Q: What surface does this nanobody cover on its target, an HTH hxlR-type domain-containing protein from Actinomycetes?

Target: MPDIEQICRGDVVTAGHLRDVLDRVGDKWSMLVISLLEHGPRRYGQLATDIPGISQRMLTVTLQRLERDGLVTRTSYPEIPPRVEYALSPLGASLQEPISALAQWAYAHKDEFLASRDRYDAKA

Starting nanobody: EVQLVESGGGVVQPGGSLRLSCVASRISKRSLISAWYRQTPGNQRDWLATILDGIFTLYADSVKGRFTVSRDNAKNTVYLQMNSLRPEDTALYYCRDLVRDYWGQGTLVTVSS

Backbone model:
């Protein structure tokens, strides 16, 4: 695996991929979809109902991005009408541990963040 | 049996503050996504806020700037800090685990002078 030193020395392909992954983790709609799929497949209507505040257009765009990146799979079952389900791919499922670690890091350093903001804002 | 238990509701004057709590009982694994809703008689539940632990929060326009959702991992508890309360905020408040689709029984908030 590339390390941060390799990325800093100008491995453009690795740096671009890392940025794409960070963009998905930083995208609230992508993270909500990934998290809701943790326990199994869902239909589009279920996701739309379970993500408060998401527009139908934004959900569609989000699912397309996740599918393009190989994080979500879309499966159409030959029923009448067709049943379409979205699920985490193995790659998408592997993100849950890094996401949890990032969340834990952010939570563990909350007070340091707030203290730093207080010091900065006191200069205003 | 898995239950979400809300608390912290009560009567408060306009302009006042309350902090609601939501504790998940009998869950061995912490829920990553929690949300708060409220309901007035004869109406559907209105979404207020969502927290994806440690990463982001979302708020309905009606409460943005006045309400803050947060989580205490050590206590497996989600909070809703409600400031600058208005009579229109009078409702039954529910927490929800979005991943497992569990709801609490609700806690009543009354804003009146």

A: It covers a largely hydrophobic helical face, including target Met31, Leu32, Ala103 and Tyr107, and loops carrying Arg42 and Asp50. All structures and outcomes here are computed, not measured. Numbering is sequential along each chain and follows no antibody scheme.

Q: How does the first trial fare, with Arg30→Ser and Leu52→Phe?

A: Arg30 in CDR1 has no stable contact, and Leu52 in CDR2 rests on target Met31. The prediction is about level, so the start remains the running best. Phe52 also reaches target Leu32 and Ser35, but the added contact brings this pair no clear gain.

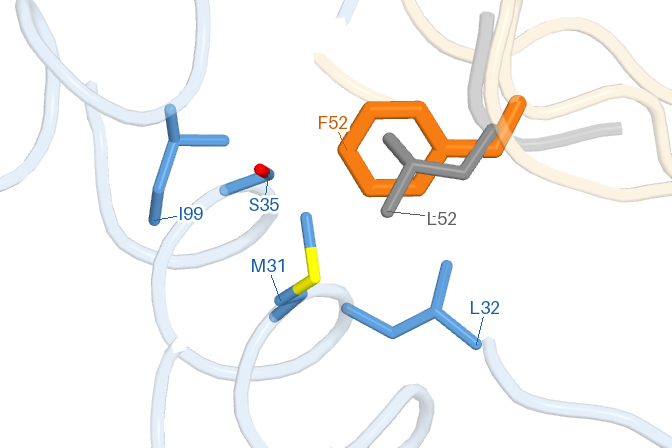
Leu52→Phe beside target Met31, Leu32 and Ser35, with the old side chain gray, the new orange and target residues blue. Only one of the repeated predictions is pictured each time, with dashes for its possible hydrogen bonds; the description keeps to bonds found in a majority of the models.

Q: And Leu52→Phe with Asp53→Gly?

A: Leu52 again starts on target Met31, while Asp53 grazes target Ala103 and Tyr107. This comes out ahead in the prediction and becomes the running best. Phe52 spans target Met31, Leu32, Ser35 and Ile99, and binder Ile55 gains target Met31 and Leu102. Trading a charge for flexible glycine may help the loop settle onto this nonpolar patch.

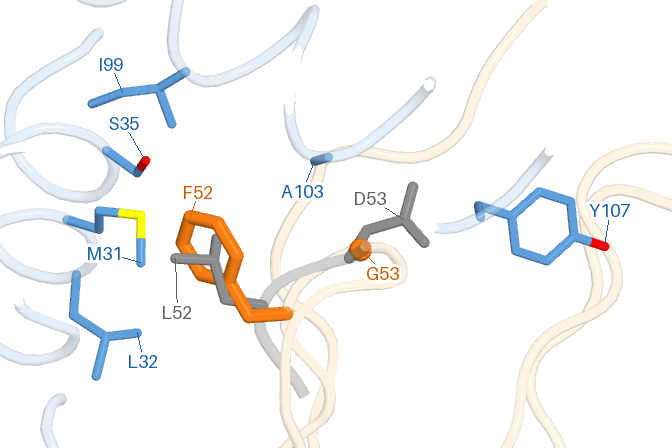
Leu52→Phe and Asp53→Gly with target Met31, Leu32, Ile99 and Ala103.

Q: What about Leu58→Phe and Arg96→Ala?

A: Leu58 lies against target Lys28 and Trp29, and Arg96 in CDR3 forms a salt bridge with target Asp50. The variant falls far behind, with no reliable placement on the target. Losing the bridge or crowding position 58 could be responsible.

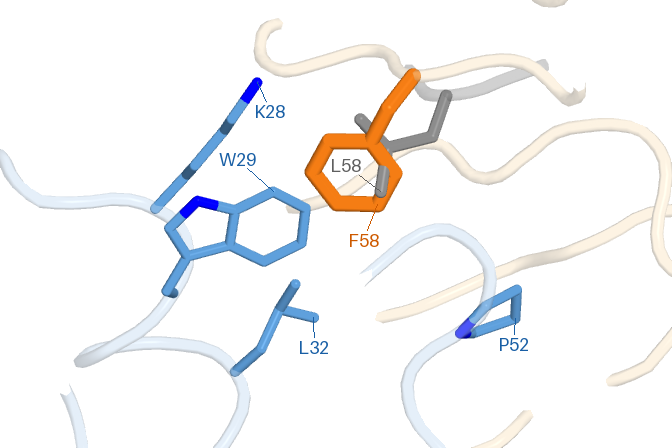
Leu58→Phe near target Lys28 and Trp29.

Q: Ile33→Met, Ile55→Tyr, Phe56→Tyr and Val99→Met?

A: Ile33 touches target Leu32, Ser35 and Leu36, Ile55 and Phe56 share target Met31, and Val99 meets target Glu38 and Arg42. The prediction puts this far behind and leaves its position uncertain. The larger side chains may not fit.

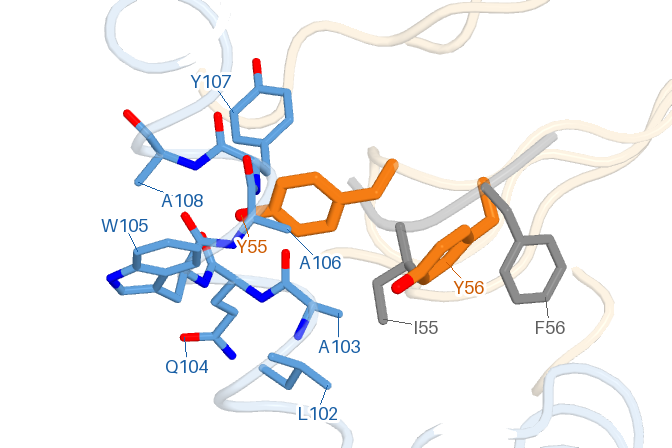
Ile55→Tyr and Phe56→Tyr overlaid on the earlier pose, with target Leu102, Ala103 and Tyr107.

Q: How do Leu58→Tyr, Val99→Tyr and Arg100→Lys do?

A: Leu58 contacts target Lys28 and Trp29, Val99 contacts target Glu38 and Arg42, and Arg100 brushes target His39. They come out far behind, without a dependable complex. Two bulky rings may be too much for sites that held aliphatic residues.

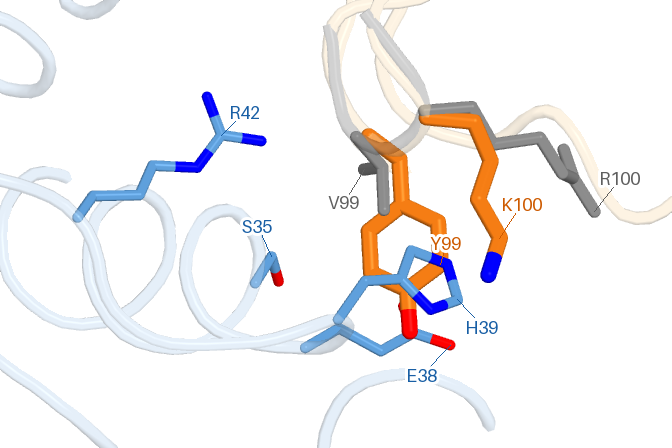
Val99→Tyr and Arg100→Lys overlaid on the earlier pose, with target Glu38, His39 and Arg42.

Q: What happens with Leu32→Tyr and Phe56→Asp?

A: Binder Leu32 sits on target Ser100, and Phe56 covers target Lys28, Met31 and Leu32. This trial lands far behind, and the binder shifts. Tyr32 gains packing and a hydrogen bond to target Gln96, but Asp56 holds no stable contact. The gains probably cannot replace the lost hydrophobic cover.

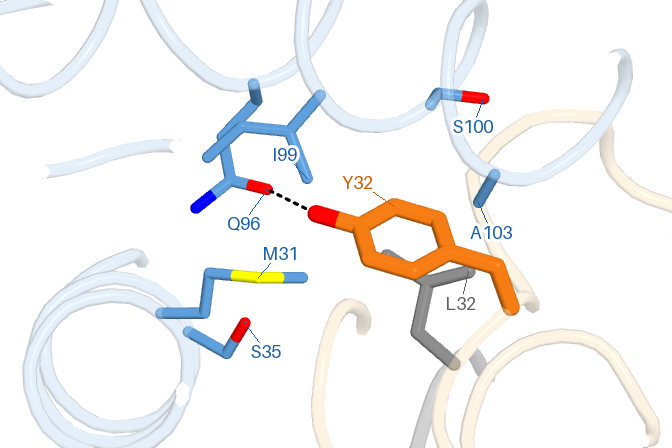
Leu32→Tyr with target Met31, Gln96, Ile99 and Ser100.

Q: And Phe52→Leu with Gly54→Asp?

A: Phe52 spans target Met31, Leu32, Ser35 and Ile99, while Gly54 skims target Ala103, Ala106 and Tyr107. The pair comes out behind. Asp54 meets target Tyr107, but Leu52 keeps only target Met31 and Leu32. Reduced packing may explain it, though the new charge could contribute.

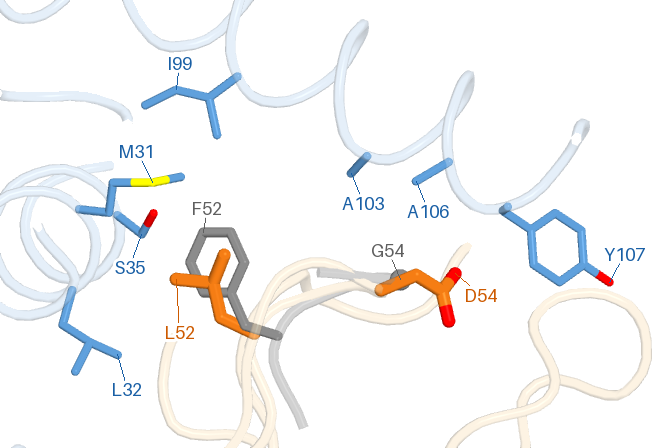
Phe52→Leu and Gly54→Asp with target Met31, Leu32, Ile99 and Tyr107.

Q: What of Thr50→Glu, Ile55→Leu, Leu58→Tyr and Val99→Ile?

A: Thr50 grazes target Pro52, and Ile55 nestles against target Met31, Leu102 and Ala103. Leu58 and Val99 lie by target Trp29 and Glu38, respectively. The variant is far behind, with no trustworthy arrangement to show why.

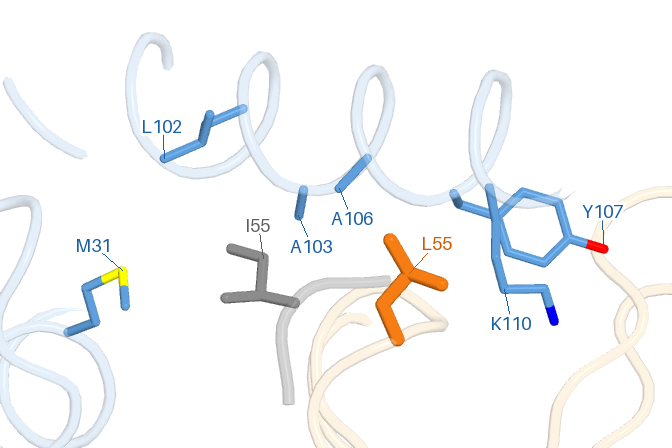
Ile55→Leu overlaid on the earlier pose, with target Met31, Leu102 and Ala103.

Q: Leu32→Ser and Ile55→Gln?

A: Binder Leu32 touches target Ser100, and Ile55 occupies the patch around target Leu102. The design drops far behind in the prediction and cannot be placed with confidence. Polar side chains probably make poor substitutes for this hydrophobic packing.

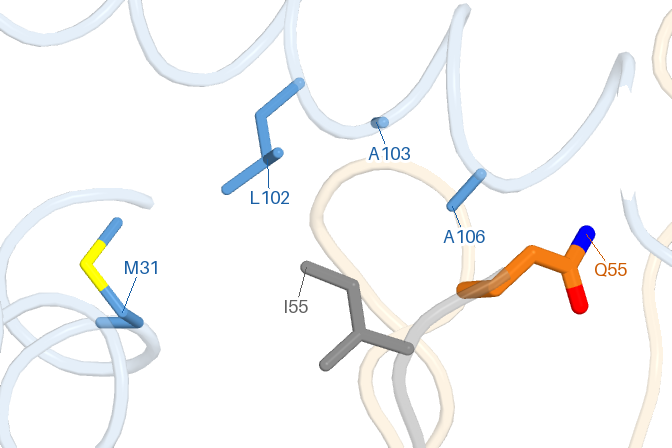
Ile55→Gln with target Met31, Leu102 and Ala103.

Q: How about Gly54→Arg, Leu58→Phe, Arg96→Asp and Leu98→Asp?

A: Gly54 lies near target Tyr107 and Leu58 against target Trp29. Arg96 pairs with target Asp50, and Leu98 has a backbone hydrogen bond to target Arg42. This comes out far behind, its placement unresolved. New acids near target Asp50 could turn attraction into repulsion.

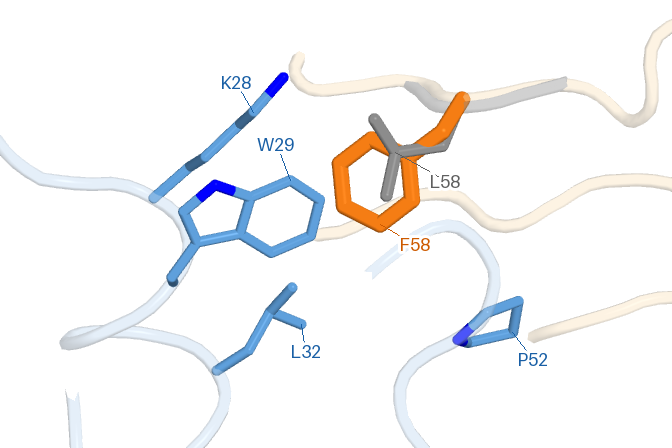
Leu58→Phe overlaid on the earlier pose, with target Lys28 and Trp29.

Q: And Phe52→Trp, Gly54→Glu, Ile55→Val and Leu98→Gly?

A: Phe52 and Ile55 share target Met31, Gly54 skims target Tyr107, and Leu98 bonds to target Arg42. The set falls far behind, and no convincing complex emerges. Enlarging one hydrophobic residue while shrinking its neighbor may spoil their fit.

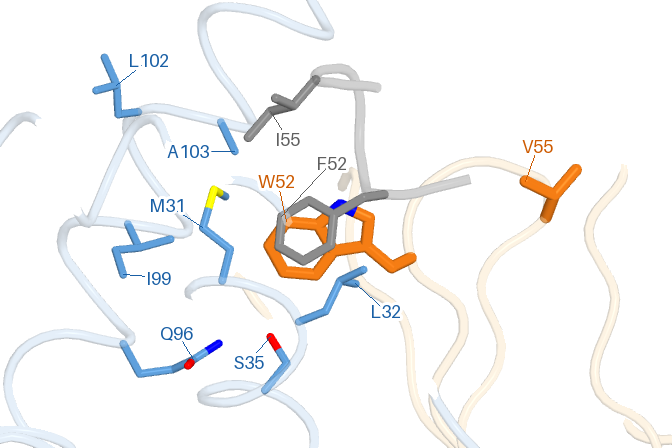
Phe52→Trp and Ile55→Val with target Met31, Leu32, Ile99 and Leu102.

Q: What comes of Ile33→Val, Gly54→Asn and Leu98→Val?

A: Ile33 touches target Leu32, Ser35 and Leu36, Gly54 only brushes the target helix bearing Tyr107, and Leu98 bonds to target Arg42. The prediction puts this ahead, making it the running best. Val33 keeps only target Leu32, Val98 settles on target Leu36 and Asp50, and Asn54 leans on target Tyr107. The two valines may share the space better, though no replacement is tested alone.

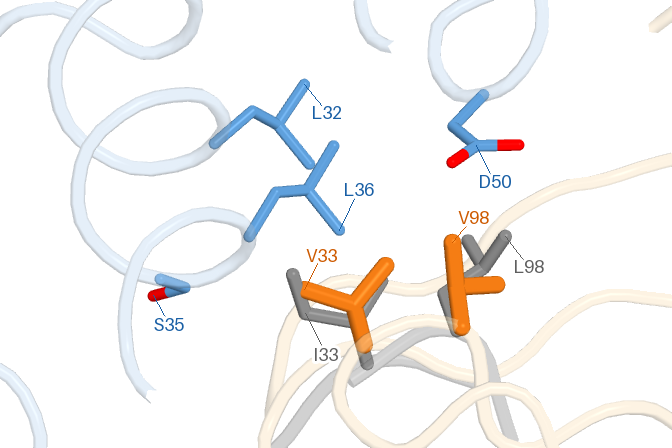
Leu98→Val and Ile33→Val with target Leu32, Ser35, Leu36 and Asp50.

Q: Asn54→Leu, Phe56→Leu, Leu58→Ser and Arg100→Thr?

A: Asn54 contacts target Tyr107, Phe56 covers target Lys28, Met31 and Leu32, Leu58 meets target Trp29, and Arg100 grazes target His39. The result is far behind, with no reliable docking. Smaller residues at 56 and 58 may leave hydrophobic surface uncovered.

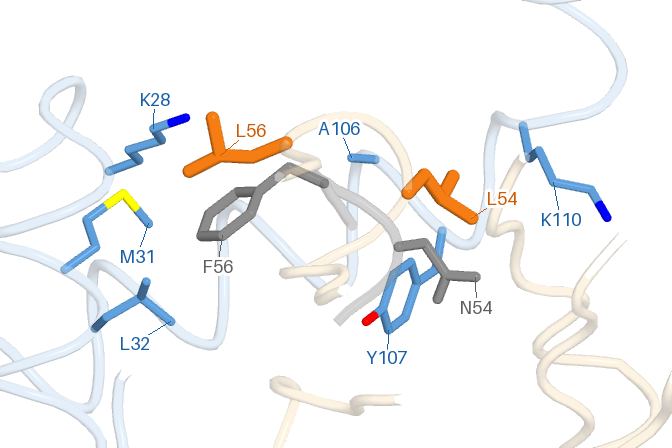
Asn54→Leu and Phe56→Leu with target Lys28, Met31, Leu32 and Tyr107.

Q: How do Phe52→Leu, Asn54→Asp and Leu58→Glu fare?

A: Phe52 covers target Met31, Leu32 and Ile99, with Asn54 on target Tyr107 and Leu58 on target Trp29. They come out far behind. Glu58 forms a salt bridge with target Lys28, but binder positions 52 and 32 both lose target Ile99. The bridge apparently cannot offset the other changes.

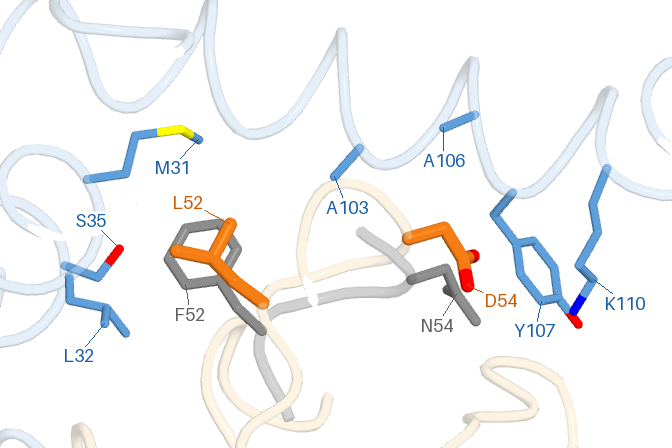
Phe52→Leu and Asn54→Asp with target Met31, Leu32, Ala106 and Tyr107.

Q: And Phe52→Leu, Asn54→Asp and Leu58→Glu together with Thr57→Ser?

A: The starting contacts are the same, and Thr57 has no stable partner. This too is far behind. Asp54 and Glu58 pair with target Lys110 and Lys28, respectively, yet Leu52 still misses target Ile99. Salt bridges may repay little here, since charged groups must shed water to form them.

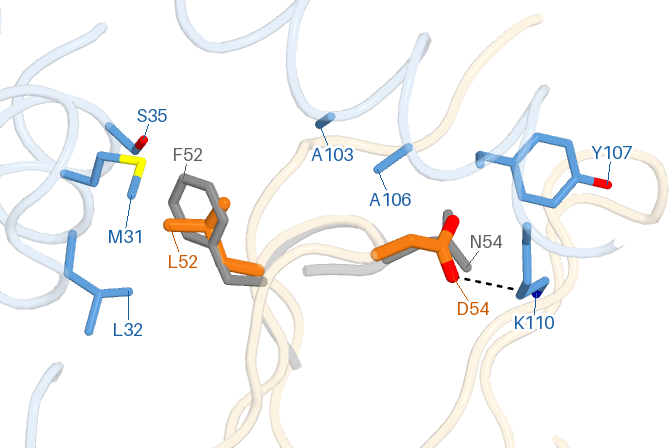
Phe52→Leu and Asn54→Asp with target Met31, Leu32, Tyr107 and Lys110.

Q: What about Phe52→Met, Gly53→Trp, Asn54→Phe and Arg100→His?

A: Phe52 lies on the target's Met31 patch and Asn54 on its Tyr107, while Gly53 and Arg100 brush its Ala103 and His39. The variant trails far behind, with its position in doubt. Tryptophan may not fit where glycine sat.

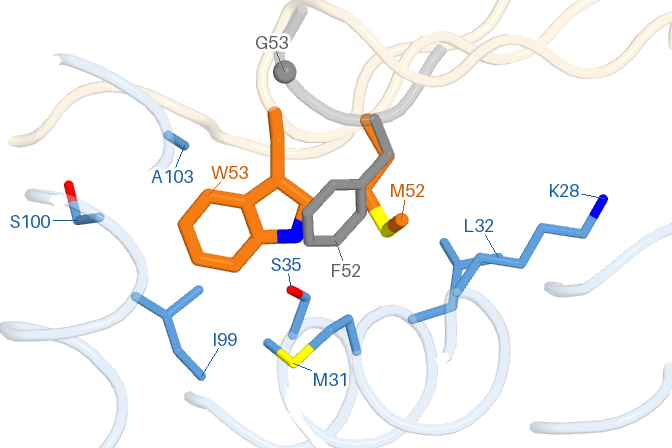
Phe52→Met and Gly53→Trp with target Met31, Leu32, Ile99 and Ala103.

Q: Leu32→Ile, Phe52→Tyr, Asn54→Asp and Ile55→Thr?

A: Binder Leu32 and Phe52 share target Ile99, Asn54 touches target Tyr107, and Ile55 meets target Met31 and Ala103. This is far behind in the prediction and yields no credible pose. Added polarity against a nonpolar face is a plausible cause.

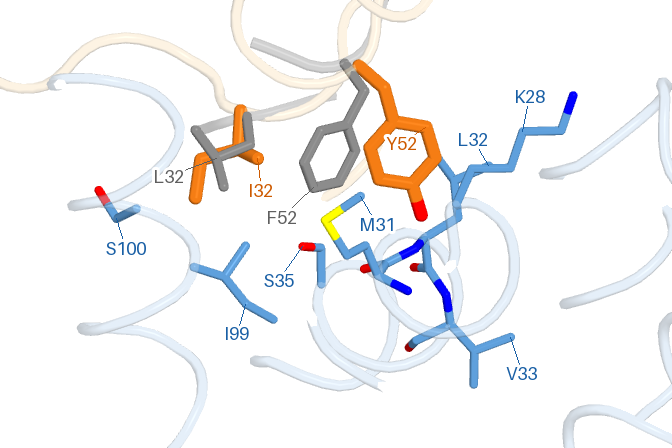
Phe52→Tyr and Leu32→Ile overlaid on the earlier pose, with target Met31, Ile99 and Ser100.

Q: What do Leu32→Pro, Gly53→Asp, Asn54→Phe and Phe56→Asp do?

A: The first three positions line the target helix from Ile99 to Tyr107, and Phe56 covers target Lys28, Met31 and Leu32. The design comes out far behind. The binder shifts, bringing Phe54 onto target Met31, Ile99, Leu102 and Ala103, while Asp56 has no lasting contact. As before, aspartate seems ill suited to that site.

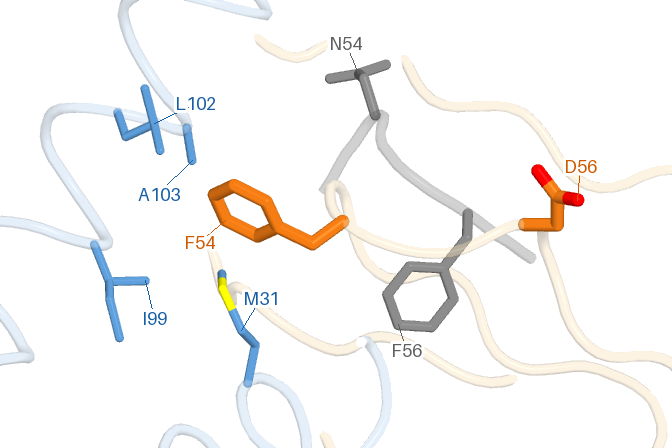
Asn54→Phe and Phe56→Asp with target Met31, Ile99, Leu102 and Ala103, the old binder overlaid on the new pose.

Q: And Arg30→Leu, Ser34→Met, Val98→Thr and Val99→Ile?

A: Arg30 and Ser34 have no stable contacts. Val98 rests on target Leu36 and Asp50, and Val99 on target Ser35 and Glu38, with a backbone hydrogen bond to target Arg42. This comes out ahead and becomes the running best. All four positions keep the same contacts or lack of them. Elsewhere, binder Trp47 gains target Gly53 and Phe52 regains target Ser35, while binder Leu32 loses target Ile99. The fit may subtly improve, but the contacts do not clearly explain the gain.

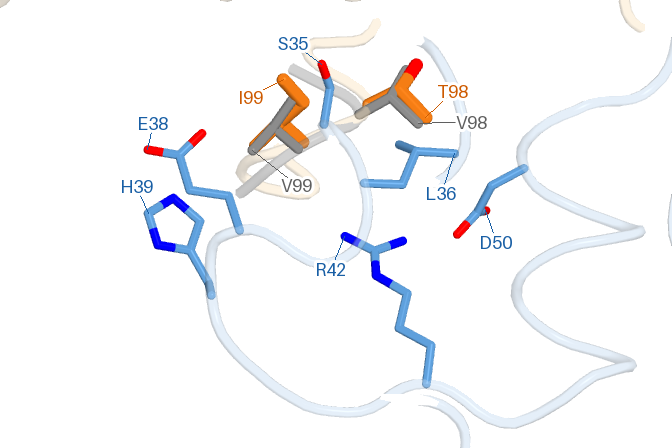
Val99→Ile and Val98→Thr with target Leu36, Glu38, Arg42 and Asp50.

Q: Which design is best overall?

A: That one, which comes out far ahead of the start, with a confidently predicted interface. It carries Arg30→Leu, Ile33→Val, Ser34→Met, Leu52→Phe, Asp53→Gly, Gly54→Asn, Leu98→Thr and Val99→Ile.

Its sequence: EVQLVESGGGVVQPGGSLRLSCVASRISKLSLVMAWYRQTPGNQRDWLATIFGNIFTLYADSVKGRFTVSRDNAKNTVYLQMNSLRPEDTALYYCRDTIRDYWGQGTLVTVSS

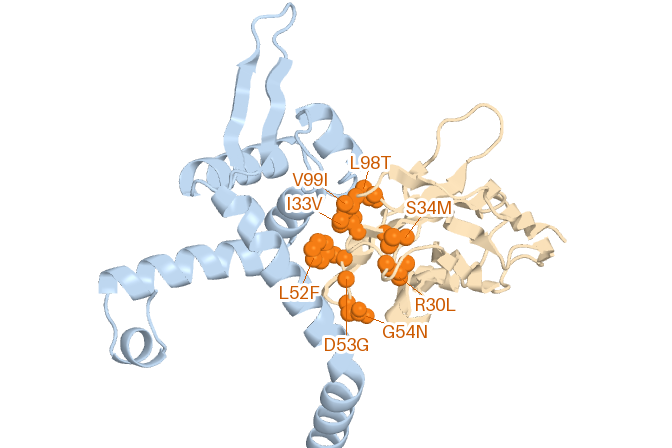
The whole final complex, target pale blue and binder pale orange, with side chains that differ from the start as orange spheres.

Q: What does this target want from a binder?

A: The predictions favor a hydrophobic CDR2, with Phe52 and Phe56 over target Met31 and Leu32, Ile55 against target Leu102 and Ala103, and Leu58 on target Trp29. Within that loop they favor tiny Gly53 and neutral Asn54 beside target Tyr107. In CDR1, aliphatic Leu32 and Val33 extend the packing. In CDR3, the favored arrangement pairs Arg96 with target Asp50, puts compact valine or threonine at 98, and keeps a branched hydrophobic residue at 99, with its backbone bond to target Arg42.

They disfavor designs with acids at binder positions 54, 56 or 58, polar residues at 55, rings at 58, or no arginine at 96. Because the replacements always come in groups, each of these preferences is an inference.